# Side-chain changes at the interface of a minibinder and lumazine synthase

The starting design was an 88-residue minibinder of three helices, lying mainly with its second and third helices against bacterial 6,7-dimethyl-8-ribityllumazine synthase, an enzyme of riboflavin biosynthesis. All structures and binding effects described here were computed, and no binder was made or measured.

Target sequence: MRLAIVASRFNEALASKLLERAQAEARKHGAEAIIVSVPGALEIPVVLQWLAQSGRYDALVALGAVIRGETYHFEVVANESARGVMDVALESGLPIANGILTTEDEAQAEARLEKGAEAVRVALEMAKLRHRLHEER

Starting design: SERERYEERMNAFLDALEEEMRFTESPRAFEALKRYYEEIGYELLDVMEEAEERGDEERFRRARDEFESLMERAAELIELLRELRELQ

This is the structural model for those sequences.
């Protein structure tokens, strides 16, 4: 399985912990994962779109933290990043797991770092399902 | 003017982003990104003008540094998008 992880750098300490959970999970399943770093969550969908169009990956993962009070224009970033991830998945037909944390504060995000590993598990599960459906045709 | 010079840099980024948009079927994400950078950029330019009028050099430098940081982020994104397109 070949993954690409698009990870936002915003709040670097938190972002790095989230990414570490995802990378560890990918290694645990023997999946090859490349990392593409972007400045913030709003930059994720446009990069996902290019990666999906490349045909090189079985699934994609989006990672980031959007925290009220720390993220300028929080509502726009939260809503449009989530919509963008969904739009790319629907348009490309490629499995894309959304591991972007959207929380009221840093403590809530720290409590949800497992989301990084969960996103990888979801991406791998959906990639396997997609391969099975294509084989049955 | 100095403001016009900063605006030209921001508009160059927005134009470059629009060029990359021609290679995509999902314009909504690009439009959201354009609005975000444009709103922050103009807010910083307004702060710089106000600080200059008041002689507040520290506030001016902070806003300018933030604007430069924003443009550095923009340049990194455009370079990344072009690299990804070339891998097609």
């Amino acid at each position: 399985m070949r993954l690409a992880i698009v990870a936002s750098r915003f709040n670097e300490a938190l972002a790095s912990k989230l990414l570490e959970r995802a990378q560890a999970e990918a290694r645990k399943h023997g999946a090859e994962a490349i990392i593409v770093s972007v400045p913030g969550a709003l930059e994720i969908p446009v990069v996902l779109q290019w990666l999906a169009q490349s045909g090189r990956y079985d699934a994609l993962v989006a990672l980031g933290a959007v925290i009220r009070g720390e993220t300028y224009h929080f509502e726009v970033v939260a809503n449009e990043s989530a919509r963008g991830v969904m739009d790319v998945a629907l348009e490309s037909g490629l499995p894309i797991a959304n591991g972007i944390l959207t929380t009221e504060d840093e403590a809530q995000a720290e409590a949800r770092l497992e989301k990084g590993a969960e996103a990888v598990r979801v991406a791998l599960e959906m990639a396997k399902l997609r391969h099975r459906l294509h084989e049955e045709r | 003017s100095e403001r016009e010079r900063y605006e030209e840099r921001m508009n160059a980024f927005l134009d470059a982003l629009e060029e990359e948009m021609r290679f995509t079927e999902s314009p909504r994400a690009f439009e959201a990104l354009k609005r975000y950078y444009e709103e922050i950029g103009y807010e910083l330019l307004d702060v710089m003008e106000e600080a200059e009028e008041r002689g507040d050099e520290e506030r001016f430098r902070r806003a300018r540094d933030e604007f430069e940081s924003l443009m550095e982020r923009a340049a990194e994104l455009i370079e990344l998008l072009r690299e990804l397109r070339e891998l097609q």

Binder helix 2 packed against the target's L42, E43 and V46 and extended to Y72, H73 and E80. Helix 3 ran from the target's R9 and P39 to W50 and R56. Each variant introduced one change into the running best, initially the starting design, and was compared with it.

## Contacts around the target's P39, W50 and E80

With a change of R to F at position 73, in helix 3, the binder was predicted to outbind the starting design by a wide margin. The arginine had packed on the target's P39 and formed a salt bridge with its E43. Phenylalanine gave up the bridge but packed against F10, P39, G40 and E43. A flat ring probably suited this largely nonpolar patch, where glycine leaves room for a close approach. This variant became the running best.

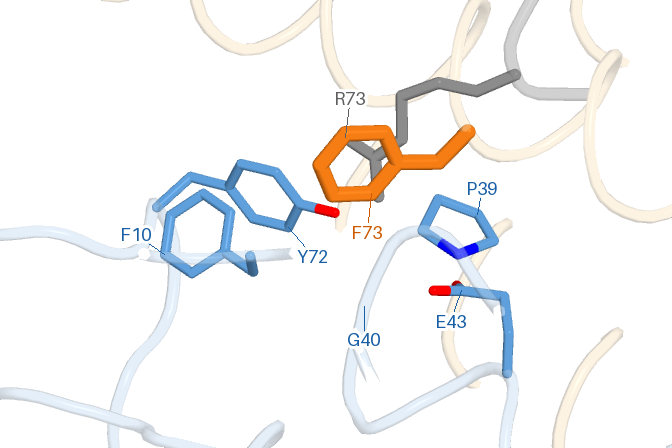
R to F at binder position 73, with the old side chain in gray, the new one in orange, and the target's F10, P39, G40, E43 and Y72 in blue. Throughout, dashed lines are the polar contacts of just the one model drawn; the text goes by what most predictions agree on, which may be fewer bonds.

When E to L at position 76 was modeled, the complex was severely destabilized. This helix 3 glutamate had formed a salt bridge with the target's R9 and packed on P39, whereas the leucine variant could not be placed on the target with confidence. Loss of the charge pair was a plausible cause, and E76 was retained.

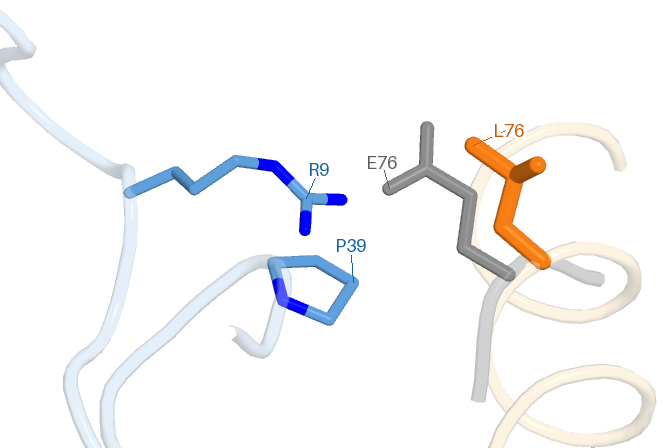
E to L at binder position 76, beside the target's R9 and P39.

Changing R to M at position 85, near the end of helix 3, left the binder weaker in the prediction. Arginine had packed on the target's W50, which methionine only grazed. That small difference did not clearly account for the result, and the change was dropped.

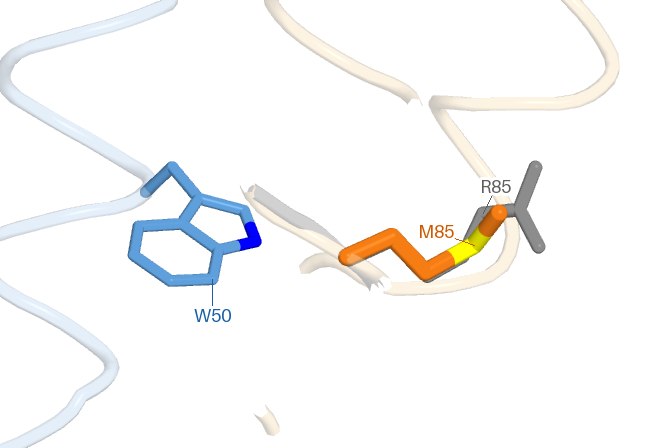
R to M at binder position 85, near the target's W50.

With Y to Q at position 36, in helix 2, the binder's predicted affinity rose. Tyrosine had packed on the target's V76 and E80 and hydrogen-bonded to E80. Glutamine preserved both interactions with E80 and packed on L42, while the binder's I40 picked up V76. The slimmer side chain may have satisfied the carboxylate while letting the helix settle more comfortably. This variant, carrying F73 and Q36, became the running best.

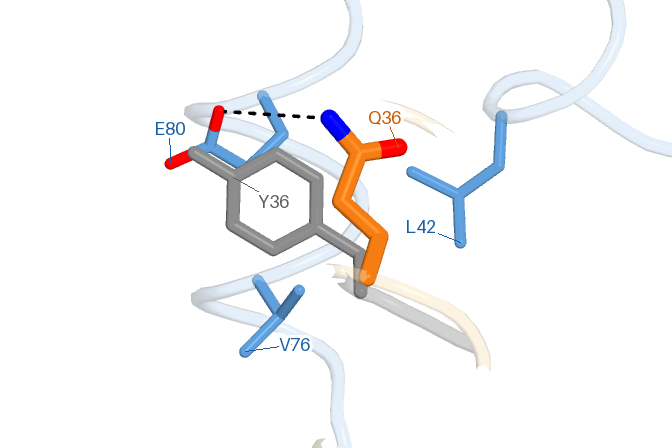
Y to Q at binder position 36, with the target's L42, V76 and E80.

## Helix 3 between the target's F10 and W50

The modeled interaction of the variant with L to A at position 81 lost much strength against the running best. Leucine had made only marginal contact with the target's V47. Alanine packed on W50, but the binder's F23 and E25 lost their backbone hydrogen bonds to the target's Q53. Leucine's bulk may therefore have supported the binder's seating more than its direct contact suggested, and it was kept.

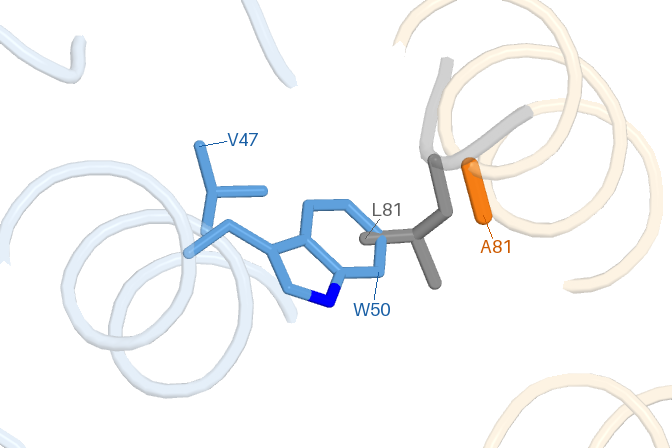
L to A at binder position 81, near the target's V47 and W50.

Carrying R to P at position 85, the binder was expected to track the running best closely. Arginine by now only brushed the target's W50, and proline packed against it, while the binder's R28 lost a salt bridge to the target's E91. Proline usually disrupts helices but may have cost little so near the chain's end. The change was not adopted.

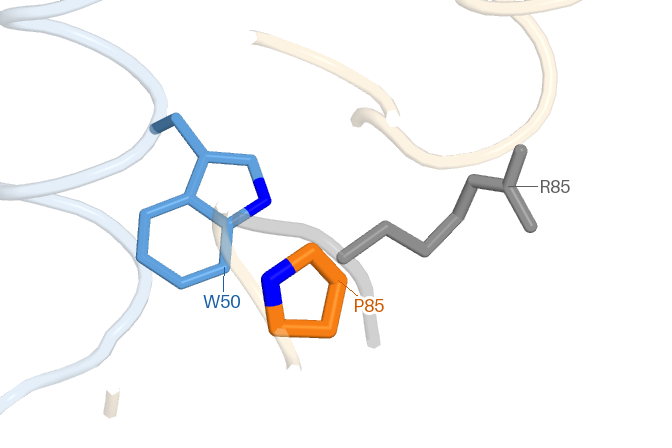
R to P at binder position 85, beside the target's W50.

When F to L at position 73 was modeled, the complex was greatly destabilized. Leucine retained the packing on the target's P39 but lost that on F10, G40 and E43. Hydrophobicity alone thus seemed insufficient: the broad ring apparently covered this patch as neither leucine nor arginine could. F73 stayed.

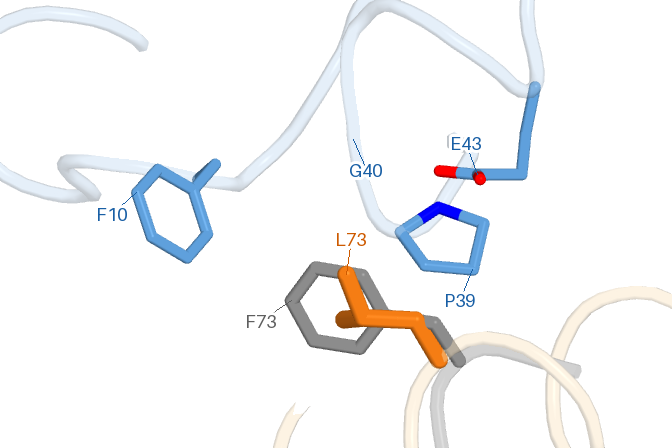
F to L at binder position 73, with the target's F10, P39, G40 and E43.

Changing R to Q at position 85 left an equally good binder by prediction, and was not carried forward. Like arginine, glutamine made scant contact with the target's W50. Since both glutamine and proline were tolerated, neither positive charge nor close packing appeared necessary here, and the penalty for methionine remained unexplained.

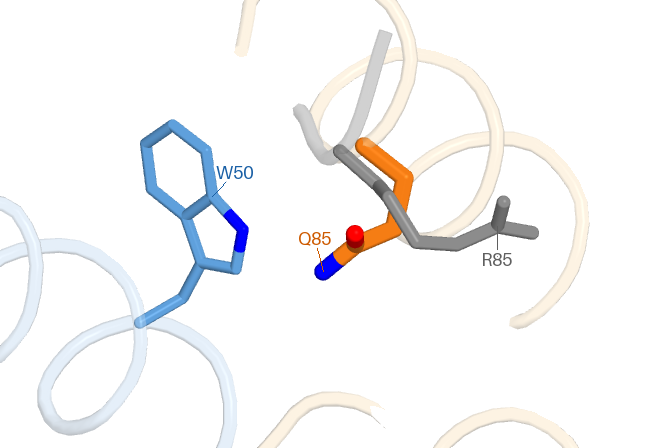
R to Q at binder position 85, near the target's W50.

## Helix 2 beside the target's H73

With E to Q at position 43 of the binder, predicted affinity held steady. Glutamate had hydrogen-bonded to the target's H73, whereas glutamine hardly reached it. The bond and the negative charge probably contributed little, as is common when water competes for polar groups. The running best was unchanged.

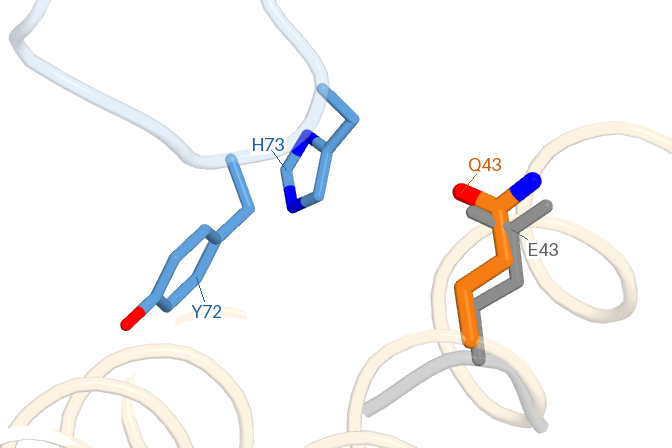
E to Q at binder position 43, near the target's Y72 and H73.

The computed interaction of the variant with I to V at position 40 kept the strength of the running best. Both side chains packed on the target's H73 and V76, suggesting that isoleucine's extra carbon was dispensable. With nothing gained, I40 remained.

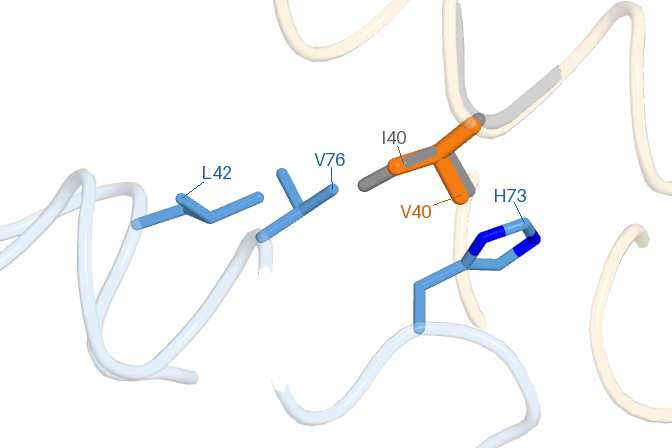
I to V at binder position 40, with the target's L42, H73 and V76.

## The end of helix 3 and the interface margins

With L to V at position 87, the binder was predicted to stay level with the running best. Leucine had hydrogen-bonded through its backbone to the target's R56, while valine made no persistent contact. This bond at the tip of helix 3 therefore seemed expendable. The change was set aside.

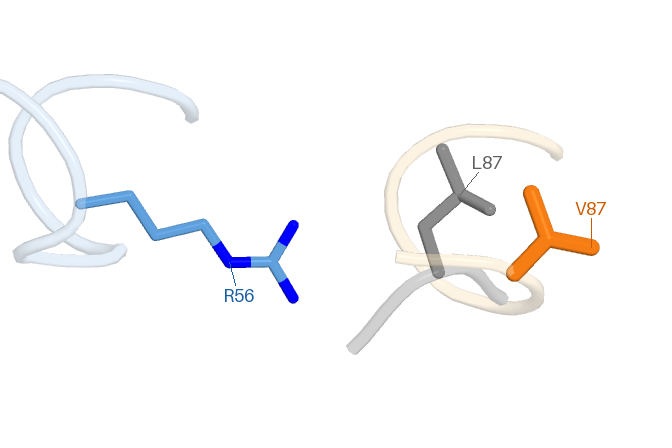
L to V at binder position 87, near the target's R56.

Modeling L to R at position 84 sharply destabilized the complex. Arginine still packed on the target's W50, as leucine had, but brought a positive charge close to the target's R56. The binder's F23 and E25 also lost their hydrogen bonds to Q53. Charge repulsion may have disturbed this end of the interface, and L84 was retained.

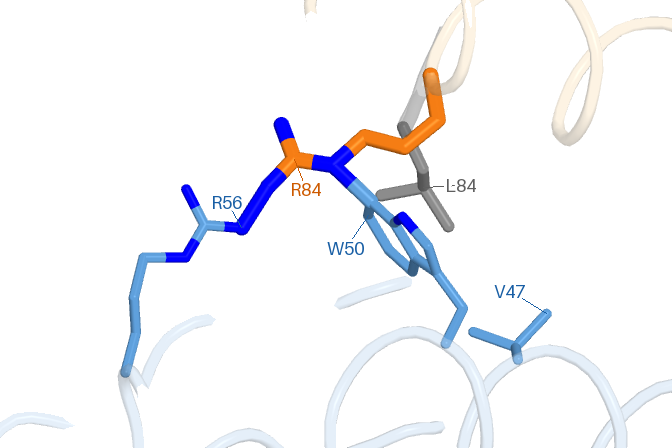
L to R at binder position 84, with the target's V47, W50 and R56.

Changing L to V at position 81 left a weaker predicted binder, and was rejected. Valine lost leucine's slight contact with the target's V47 and formed no lasting replacement. As with alanine, the hydrogen bonds from the binder's F23 and E25 to Q53 disappeared. The penalty was smaller than alanine's, consistent with a need for side-chain volume here.

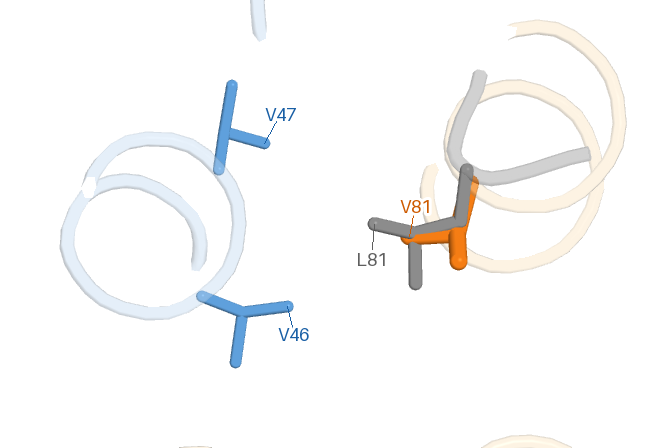
L to V at binder position 81, near the target's V46 and V47.

With V to I at position 47, in binder helix 2, the expected affinity held steady. Either residue packed on the target's Y72, so the added carbon apparently found little more to cover. The binder kept its valine.

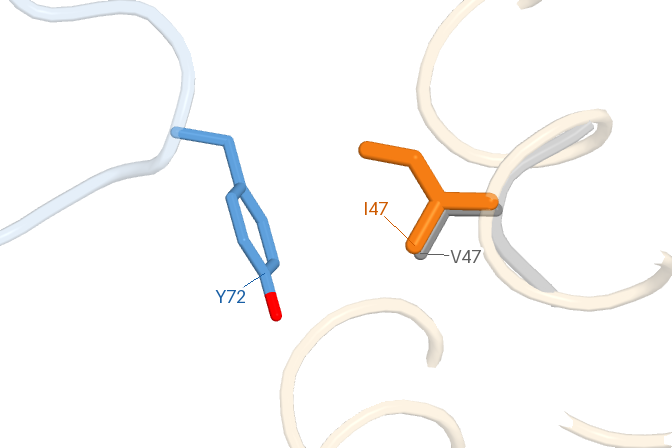
V to I at binder position 47, beside the target's Y72.

The predicted interaction of the variant with L to M at position 87 matched the running best in strength. Methionine preserved the backbone hydrogen bond to the target's R56. Together with the valine result, this suggested that the position was permissive. L87 was left in place.

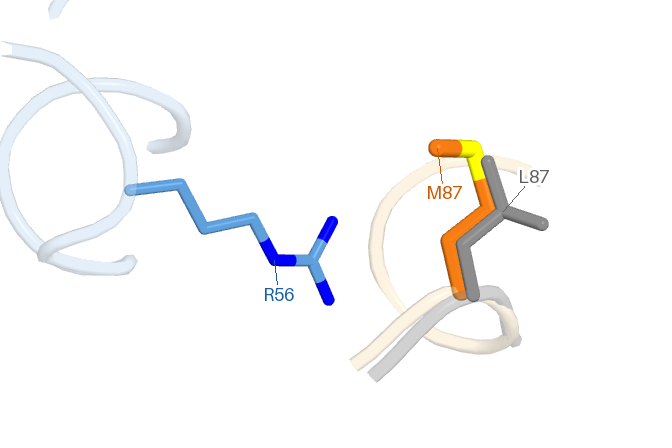
L to M at binder position 87, near the target's R56.

With F to Y at position 23, in helix 1, the binder was again predicted to follow the running best closely. Tyrosine kept the backbone hydrogen bond to the target's Q53 and added packing on W50, while the binder's A29, Y37 and V47 lost packing on the target's P45, E43 and Y72, respectively. These shifts may have offset one another, and the change was not retained.

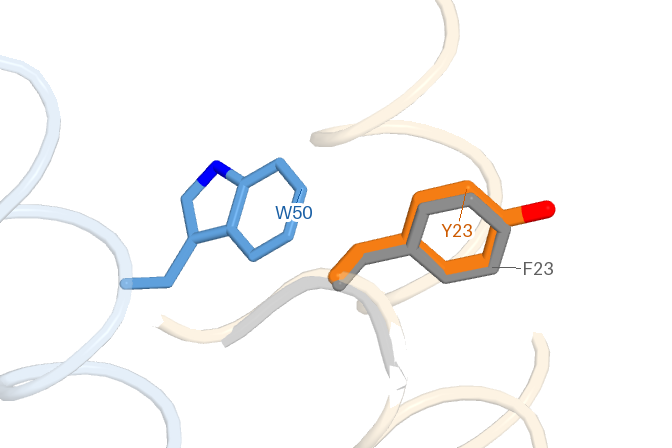
F to Y at binder position 23, beside the target's W50.

## The interface as a whole

The best design overall combined R to F at position 73 with Y to Q at position 36. It was predicted to bind far better than the starting design, with a confidently modeled interface.

Final design: SERERYEERMNAFLDALEEEMRFTESPRAFEALKRQYEEIGYELLDVMEEAEERGDEERFRRARDEFESLMEFAAELIELLRELRELQ

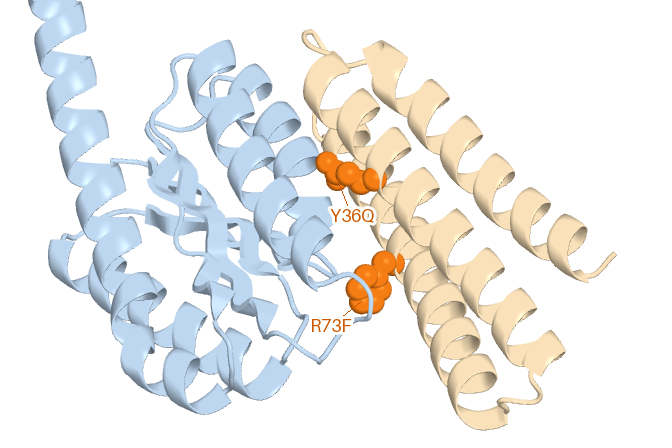
The whole final complex, with the target in pale blue, the binder in pale orange, and the side chains that differ from the start as orange spheres.

Against this target, the predictions favored an aromatic ring at binder position 73 to cover the target's F10, P39 and G40, and an acidic residue at 76 to pair with R9. They preferred glutamine to tyrosine at 36, where it bonded to the target's E80 and packed on L42. They also favored leucine at 84 against W50, and leucine's full bulk at 81 despite its sparse direct contact. Binder positions 23, 40, 43, 47 and 87 accepted conservative changes without benefit, and 85 tolerated glutamine or proline but not methionine. The changes to avoid, by these predictions, were replacing the ring at 73 with leucine or arginine, putting leucine in place of the acid at 76, shrinking position 81, and placing a positive charge at 84, next to the target's R56.